# Substitutions in a minibinder against ThiS

The surface covered on the bacterial thiamine biosynthesis protein ThiS consists of β-strands and neighbouring loops, where hydrophobic side chains lie beside glutamates. A 94-residue minibinder meets it mainly with its first helix and its C-terminal loop.

Target sequence: MIIVVNGKEVETSETGISIMGFINSKGLCPEQVVVEHNGQVVECEQWEQIKLQDNDHLEVLRFVGGG

Starting binder sequence: SPLRIAKILMMVFKAVQREAEKLNVSYNDMAQIFHNILKAALNGDEARVEELAGDDPDLRRFVEKLEAENLSKAELEIIVSIVSPGIFGPPDLQ

This is the structural model for those sequences.
């Protein structure tokens, strides 16, 4: 499966990986990341239910905050 | 609201990425420019905002989108504090 993350193609080895699964696989802290899926900002409470599909577009932004 | 702040941060992030790529400069150097624009907007310094945007239609469109959001001063303070080099940007994706 190939998705576009921050404008670059990324090959995933796992079919049906969720947004949460993807974020965790990259070692990112969900509390410090903003995700936009196909033009929609999605809150972390939604990430486990959203399964990535071929040619999906993610914008992933990390910020270092307090907390 | 946290969702409103997240949407604004994403808008800024995408604008910084696109502009940095267009001008062939580092993300962090471009993030500094956007920080300066946002800070000028927070201070009500419209002349400075126009000076920083210059003749760049993409920066001018960003400023228009930012104004259309009608952010409170408190919201804009939060955005300015986060949008800075080394604090805000693309993660290291392996």
């Amino acid at each position: 499966m190939i998705i576009v993350v921050n404008g670059k193609e990324v090959e995933t080895s796992e079919t049906g990986i969720s947004i949460m699964g993807f974020i965790n696989s990259k070692g990112l802290c969900p509390e410090q990341v903003v995700v936009e899926h196909n033009g929609q900002v999605v809150e972390c409470e939604q990430w486990e239910q959203i399964k990535l599909q071929d040619n999906d577009h993610l914008e992933v932004l990390r910020f270092v905050g307090g907390g | 609201s946290p969702l409103r702040i997240a949407k604004i941060l994403m808008m800024v992030f995408k604008a910084v990425q696109r502009e940095a790529e267009k001008l062939n400069v580092s993300y962090n150097d471009m993030a500094q420019i956007f920080h300066n624009i946002l800070k000028a907007a927070l201070n009500g310094d419209e002349a400075r905002v126009e000076e920083l945007a210059g003749d760049d239609p993409d920066l001018r469109r960003f400023v228009e989108k930012l104004e259309a959001e009608n952010l409170s001063k408190a919201e804009l303070e939060i955005i300015v504090s986060i949008v800075s080099p080394g604090i805000f940007g693309p993660p290291d994706l392996q």

All structures and effects on binding here are computed estimates, presumably reasonable but never measured. Each variant is made from, and compared with, the best design so far, called the parent sequence. Substitutions are always in the binder.

## Variant 1

Alanine 6 to valine is combined with phenylalanine 88 to leucine. Ala6, in the first helix, touches target Val34, and Phe88, in the C-terminal loop, rests against target Leu61. Predicted affinity following these substitutions turns out lower.

Both contacts survive, Leu88 also reaches target Phe63, and binder Met10 gains target Leu61. However, binder Leu3, Lys7 and Met10 lose target Glu43, Val41 and Val35, respectively. The helix may sit differently, though neither substitution can be singled out.

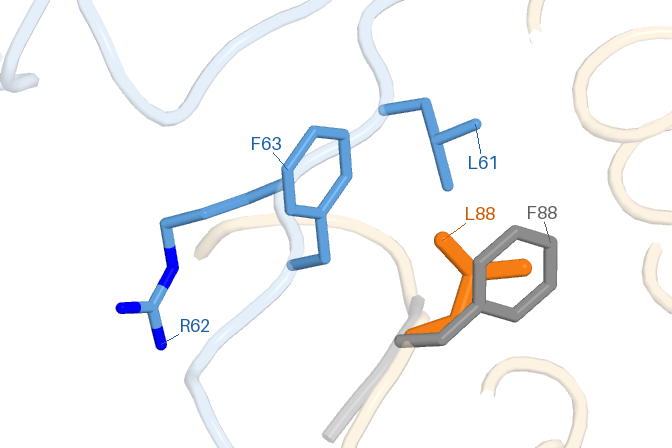
Phenylalanine 88 to leucine is shown near target Leu61, Arg62 and Phe63, with the old side chain gray, the new one orange and target residues blue. These views use one predicted model apiece and draw its polar contacts as dashes; some don't hold up in repeat predictions, and the text doesn't count them.

## Variant 2

Phenylalanine 88 to leucine is now made alone, replacing the ring beside target Leu61. Carrying it, the design is predicted to be a weaker binder than the parent sequence.

Leu88 touches target Leu61 and Phe63, but binder Phe13 loses target Asn6 and Val60, and binder Gln17 loses its hydrogen bond to target Glu59. The flat ring may help position the neighbouring helix in a way that branched leucine cannot.

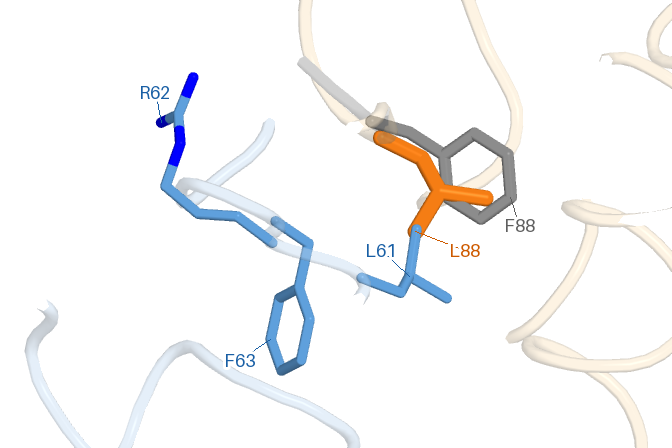
Phenylalanine 88 to leucine is shown with target Leu61, Arg62 and Phe63.

## Variant 3

Proline 91 to lysine alters a loop residue nestled against target Leu28, Val60 and Arg62. In the prediction, this substitution hurts binding severely.

The binder can no longer be placed reliably. Proline restrains the backbone and presents a compact nonpolar ring, whereas a flexible, positive lysine probably suits neither the hydrophobic side chains nor the arginine.

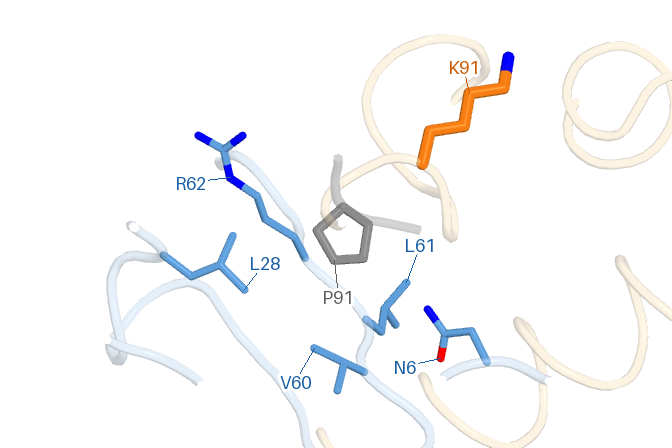
Proline 91 to lysine is shown with target Asn6, Leu28, Val60, Leu61 and Arg62.

## Variant 4

Alanine 6 to leucine accompanies phenylalanine 13 to leucine. In the first helix, Ala6 meets target Val34, while Phe13 spans target Asn6, Val60 and Leu61. The modelled consequence is that binding worsens.

Leu6 keeps its contact, but Leu13 retains only target Leu61. Binder Met10 trades target Val41 for Leu61 and binder Phe88 gains target Phe63, while binder Leu3 and Gln17 lose target Glu43 and Glu59, respectively. Crowding at position 6, reduced coverage at position 13, or both could be responsible.

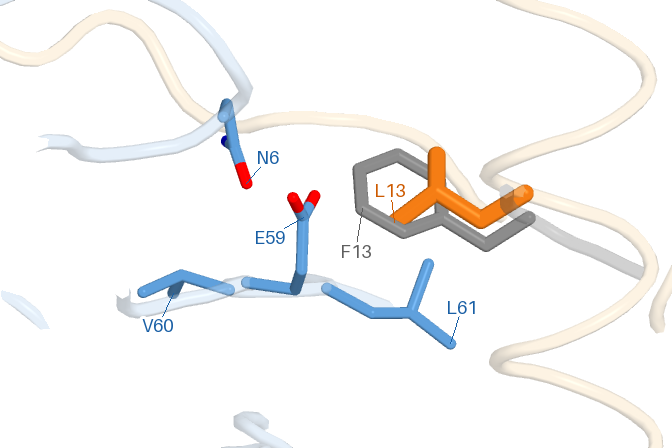
Phenylalanine 13 to leucine is shown with target Asn6, Glu59, Val60 and Leu61.

## Variant 5

Glutamine 94 to lysine changes the last residue, which only grazes target Lys26. Given this substitution, the variant is expected to roughly equal the parent sequence in binding.

Lys94 forms a backbone hydrogen bond to target Lys26, but such a bond at a presumably mobile chain end may be worth little. The substitution is not kept.

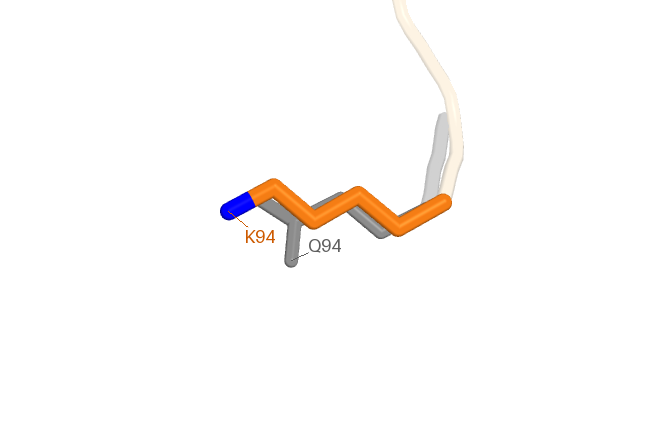
Glutamine 94 to lysine is shown, with no target residue near enough to draw.

## Variant 6

Lysine 14 to tyrosine replaces a first-helix residue that lies against target Glu36 and Glu59 and forms a salt bridge with Glu36. Computed affinity turns out far lower.

No dependable binding arrangement emerges. Tyrosine removes the positive charge facing these carboxylates and puts a bulky ring in place of a slender chain, and both changes probably matter.

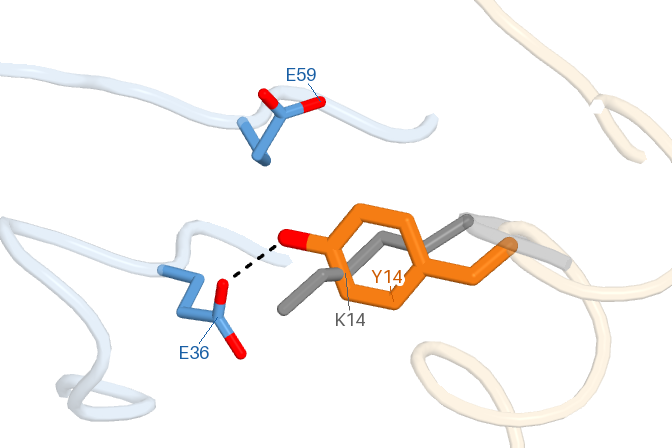
Lysine 14 to tyrosine is shown with target Glu36 and Glu59.

## Variant 7

Glutamine 17 to arginine changes a residue one helical turn further on, which hydrogen-bonds to target Glu59. With it, the design is predicted to be a stronger binder than the parent sequence.

Arg17 forms a salt bridge with target Glu59, lies against target Asn6 and hydrogen-bonds to that residue's backbone. Its long, charged side chain apparently serves the acid and the adjacent loop at once. This variant becomes the parent sequence.

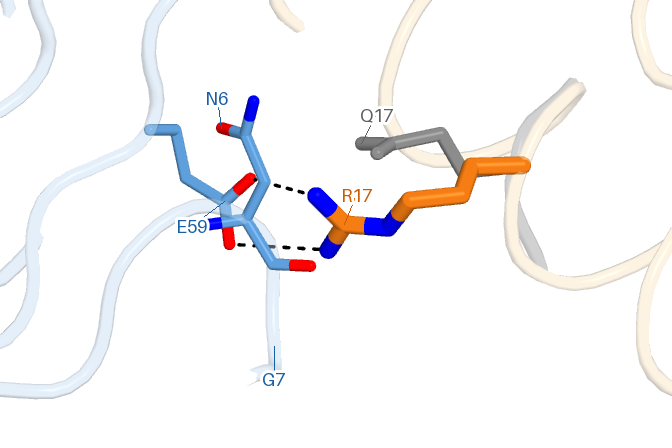
Glutamine 17 to arginine is shown with target Asn6, Gly7 and Glu59.

## Variant 8

Leucine 9 to phenylalanine enlarges a first-helix residue in marginal contact with target Leu61. The substitution neither clearly helps nor hurts modelled binding.

Phe9 remains just as marginal, so the extra hydrophobic area seems to go unused. Leu9 stays.

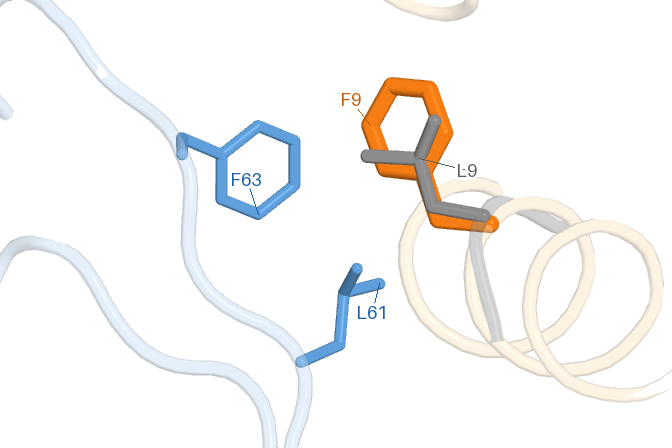
Leucine 9 to phenylalanine is shown with target Leu61 and Phe63.

## Variant 9

Methionine 10 to alanine is paired with arginine 17 to glutamine. Met10 reaches from the first helix across target Val34, Val35, Glu36, Val41 and Glu59, while Arg17 engages target Asn6 and Glu59. The predicted result is that binding worsens greatly.

The complex has no trustworthy geometry. Reverting position 17 presumably costs its earlier gain, but the starting design forms an interface with Gln17. The collapse therefore points to the loss of Met10, whose space alanine cannot fill.

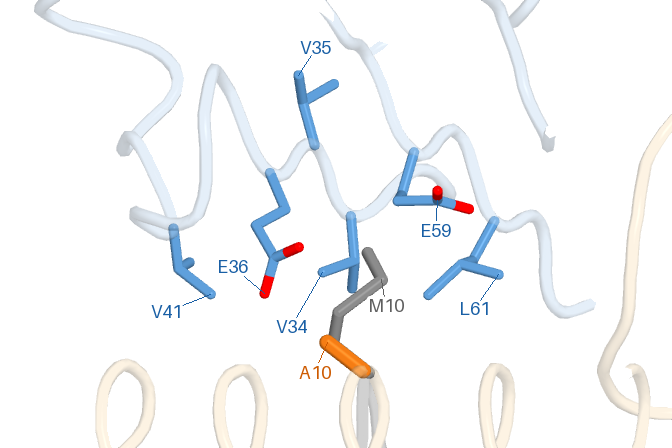
Methionine 10 to alanine is shown with target Val34, Val35, Glu36, Val41, Glu59 and Leu61.

## Variant 10

Phenylalanine 13 to glutamate puts an acid where the ring covers target Asn6, Val60 and Leu61. The variant is expected to fall far short of the parent sequence in binding.

Of those contacts Glu13 keeps only Leu61, and it sits close to the like charge of target Glu59. Binder Met10 also loses target Val41. Repulsion probably compounds the loss of hydrophobic packing.

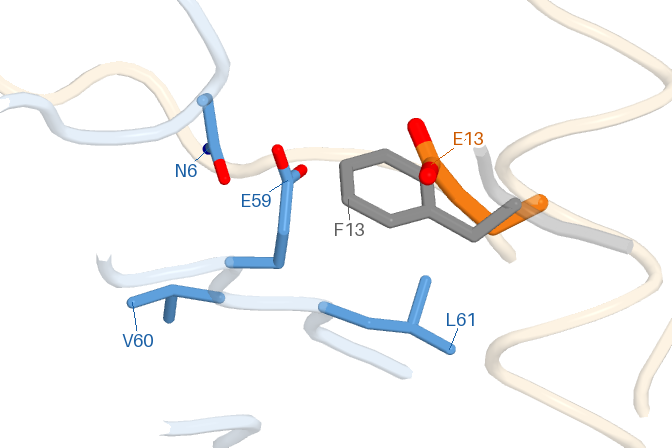
Phenylalanine 13 to glutamate is shown with target Asn6, Glu59, Val60 and Leu61.

## Variant 11

Lysine 14 to arginine joins phenylalanine 88 to leucine. Lys14 pairs with target Glu36 and touches target Glu59, while Phe88 contacts target Leu61. Predicted affinity following the pair turns out much lower.

Arg14 keeps the salt bridge but leaves target Glu59, and Leu88 adds target Phe63. Binder Met10 loses target Val35 and Val41, and binder Phe13 loses target Asn6. Leu88 is unfavorable alone in variant 2, but Arg14 may share the responsibility.

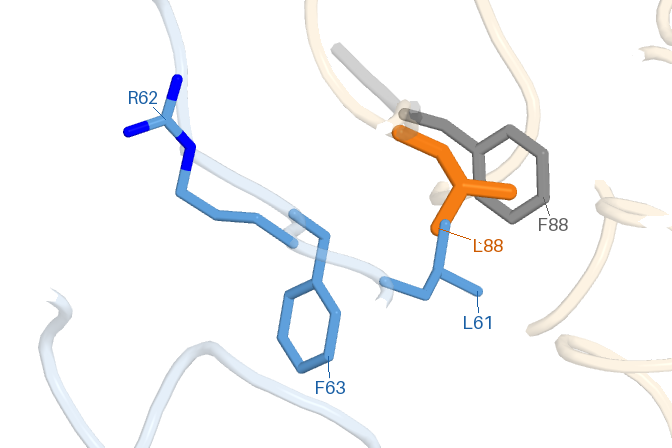
Phenylalanine 88 to leucine, one of the paired substitutions, is shown with target Leu61, Arg62 and Phe63.

## Variant 12

Phenylalanine 13 to leucine is made alone, replacing the ring against target Asn6, Val60 and Leu61. Carrying it, the design is modelled as a weaker binder than the parent sequence.

Leu13 again reaches only target Leu61, and binder Met10 loses target Val41. Hydrophobicity alone seems insufficient, and the site probably needs the shape of the phenyl ring.

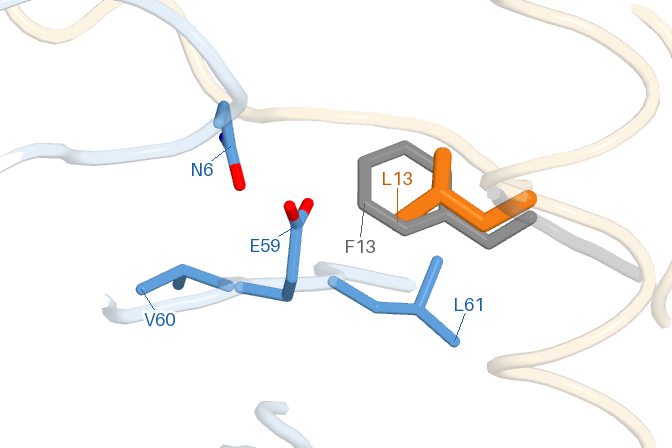
Phenylalanine 13 to leucine, made alone, is shown with target Asn6, Glu59, Val60 and Leu61.

## Variant 13

Alanine 31 to leucine enlarges a second-helix residue that has no consistent contact with the target. In the calculation, the substitution helps binding.

Leu31 also stays clear of the target, so the contacts do not explain the gain. Better packing within the binder is one possibility. This variant becomes the parent sequence.

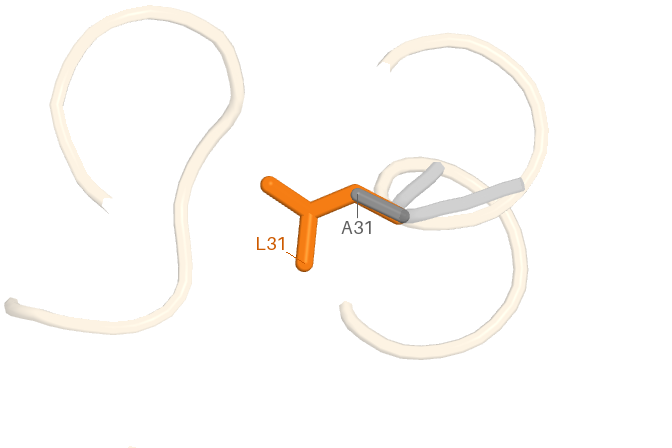
Alanine 31 to leucine is shown, with no target residue near enough to draw.

## Variant 14

Leucine 42 to alanine trims another second-helix residue outside the interface. The computed consequence is that binding holds about level.

Ala42 makes no lasting target contact either, which suggests that bulk here matters little. The substitution is not adopted.

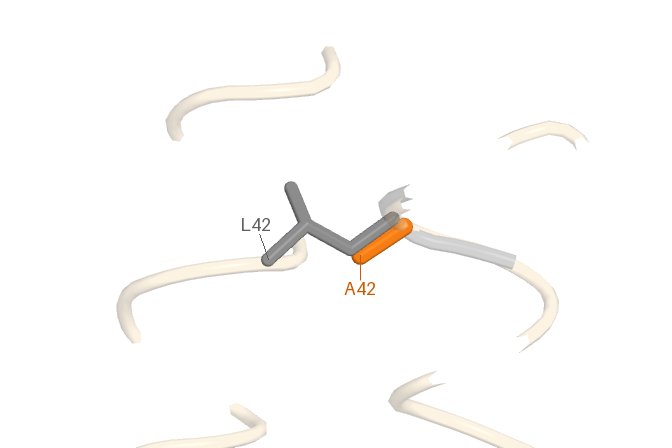
Leucine 42 to alanine is shown without target residues, as none lies close by.

## Variant 15

Serine 81 to alanine removes a hydroxyl from the fifth helix, at a position with no regular target contact. The variant is expected to bind about as well as the parent sequence.

Ala81 likewise does not engage the target, and the hydroxyl appears dispensable. The parent sequence is unchanged.

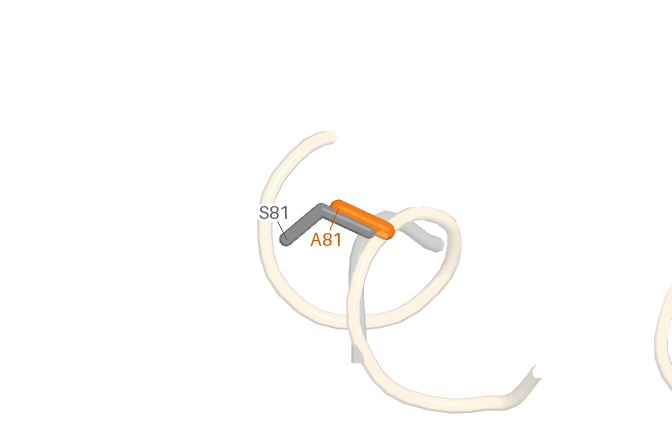
Serine 81 to alanine is shown, with the target too distant to draw.

## Variant 16

Isoleucine 33 to valine shortens a second-helix side chain that has no persistent target contact. Predicted affinity turns out essentially unchanged.

Val33 remains off the interface, and the fold presumably tolerates the missing carbon. Ile33 is retained.

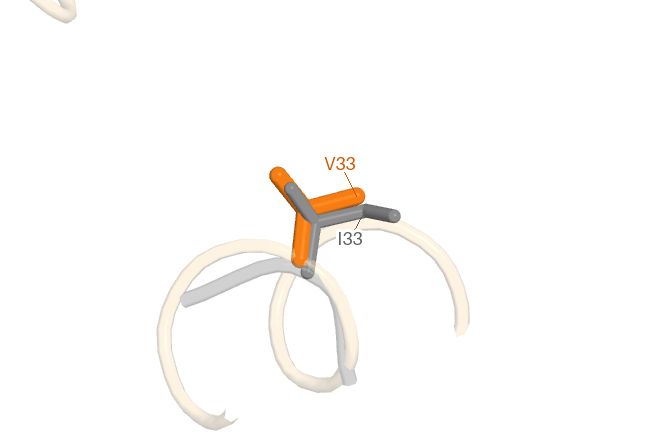
Isoleucine 33 to valine is shown, with no target residue in drawing range.

## Variant 17

Lysine 14 to arginine is made alone, at the residue that forms a salt bridge with target Glu36 and touches target Glu59. With it, the design is predicted to be a weaker binder than the parent sequence.

Arg14 preserves both interactions, yet binder Met10 loses target Val41. The broader guanidinium group may nudge the helix, so size seems to matter here as well as charge.

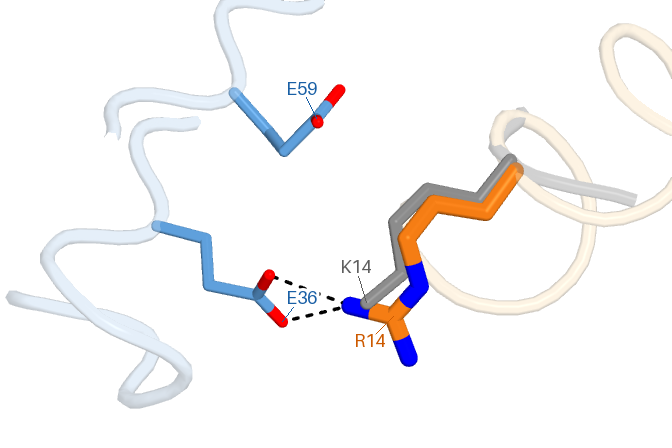
Lysine 14 to arginine is shown with target Glu36 and Glu59.

## Variant 18

Serine 1 to proline comes with isoleucine 87 to glycine. The N-terminal Ser1 has no settled target contact, while Ile87, in the C-terminal loop, leans on target Val64 and shares a backbone hydrogen bond with it. Together, the substitutions help modelled binding.

Pro1 now touches target Phe63. Gly87 gives up the side-chain packing but keeps the hydrogen bond. The new nonpolar contact, a more adaptable loop, or both may account for the gain. Both substitutions enter the parent sequence.

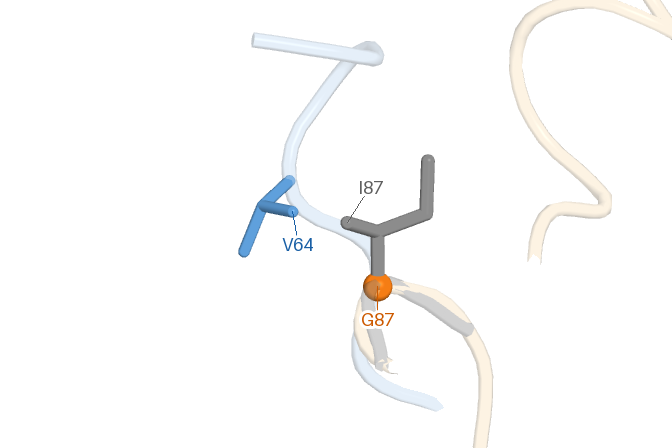
Isoleucine 87 to glycine is shown with target Val64.

## Variant 19

Phenylalanine 13 to tryptophan enlarges the ring that, in the current parent sequence, contacts target Asn6 and Leu61. The predicted consequence is that binding worsens sharply.

Trp13 touches target Asn6, Glu59, Val60 and Leu61, so the contacts alone do not explain the loss. The indole may be too large to fit without strain. Considering leucine and glutamate as well, this site appears closely matched to phenylalanine.

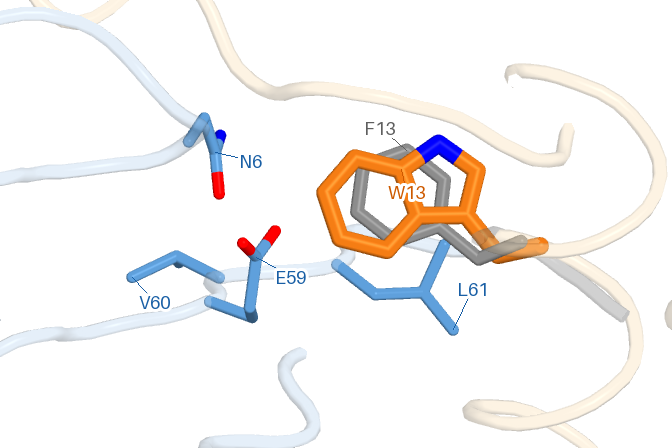
Phenylalanine 13 to tryptophan is shown with target Asn6, Glu59, Val60 and Leu61.

## The final design

The best design is variant 18, which carries serine 1 to proline, glutamine 17 to arginine, alanine 31 to leucine and isoleucine 87 to glycine. It is predicted to bind far better than the starting design, and its interface is modelled with confidence.

Final binder sequence: PPLRIAKILMMVFKAVRREAEKLNVSYNDMLQIFHNILKAALNGDEARVEELAGDDPDLRRFVEKLEAENLSKAELEIIVSIVSPGGFGPPDLQ

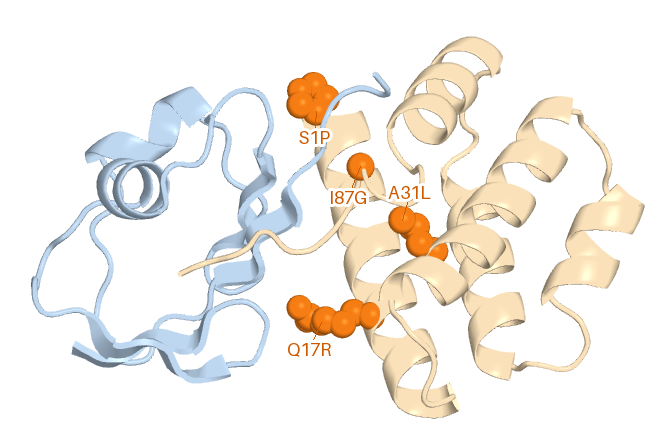
The final complex is shown with the target pale blue, the binder pale orange and the side chains that differ from the start as orange spheres.

## What ThiS wants from a binder

In the first helix, the predictions favor a long nonpolar side chain at position 10, where methionine spans the target strands around Val34 and Val41, and phenylalanine at position 13, against target Asn6 and Leu61. Target Glu36 and Glu59 call for positive partners of suitable shape: lysine at position 14 and arginine at position 17.

In the binder's C-terminal loop, they favor Phe88 against target Leu61 and Pro91 against target Leu28, Val60 and Arg62. Binder Gly87 and Gly89 make backbone hydrogen bonds with target Val64 and Arg62, respectively. Binder Pro1 and Gly87 are supported only as a pair, and Leu31 is favored without touching the target.

The predictions argue against shrinking binder Met10, placing an acid at position 13 near target Glu59, putting lysine at position 91, or exchanging Phe13, Lys14 or Phe88 even for the similar residues tried. Larger side chains at binder position 6 appear only in unfavorable pairs, so their own effect is unresolved. Added contacts do not by themselves improve predicted binding, and several conservative substitutions cost contacts elsewhere along the first helix.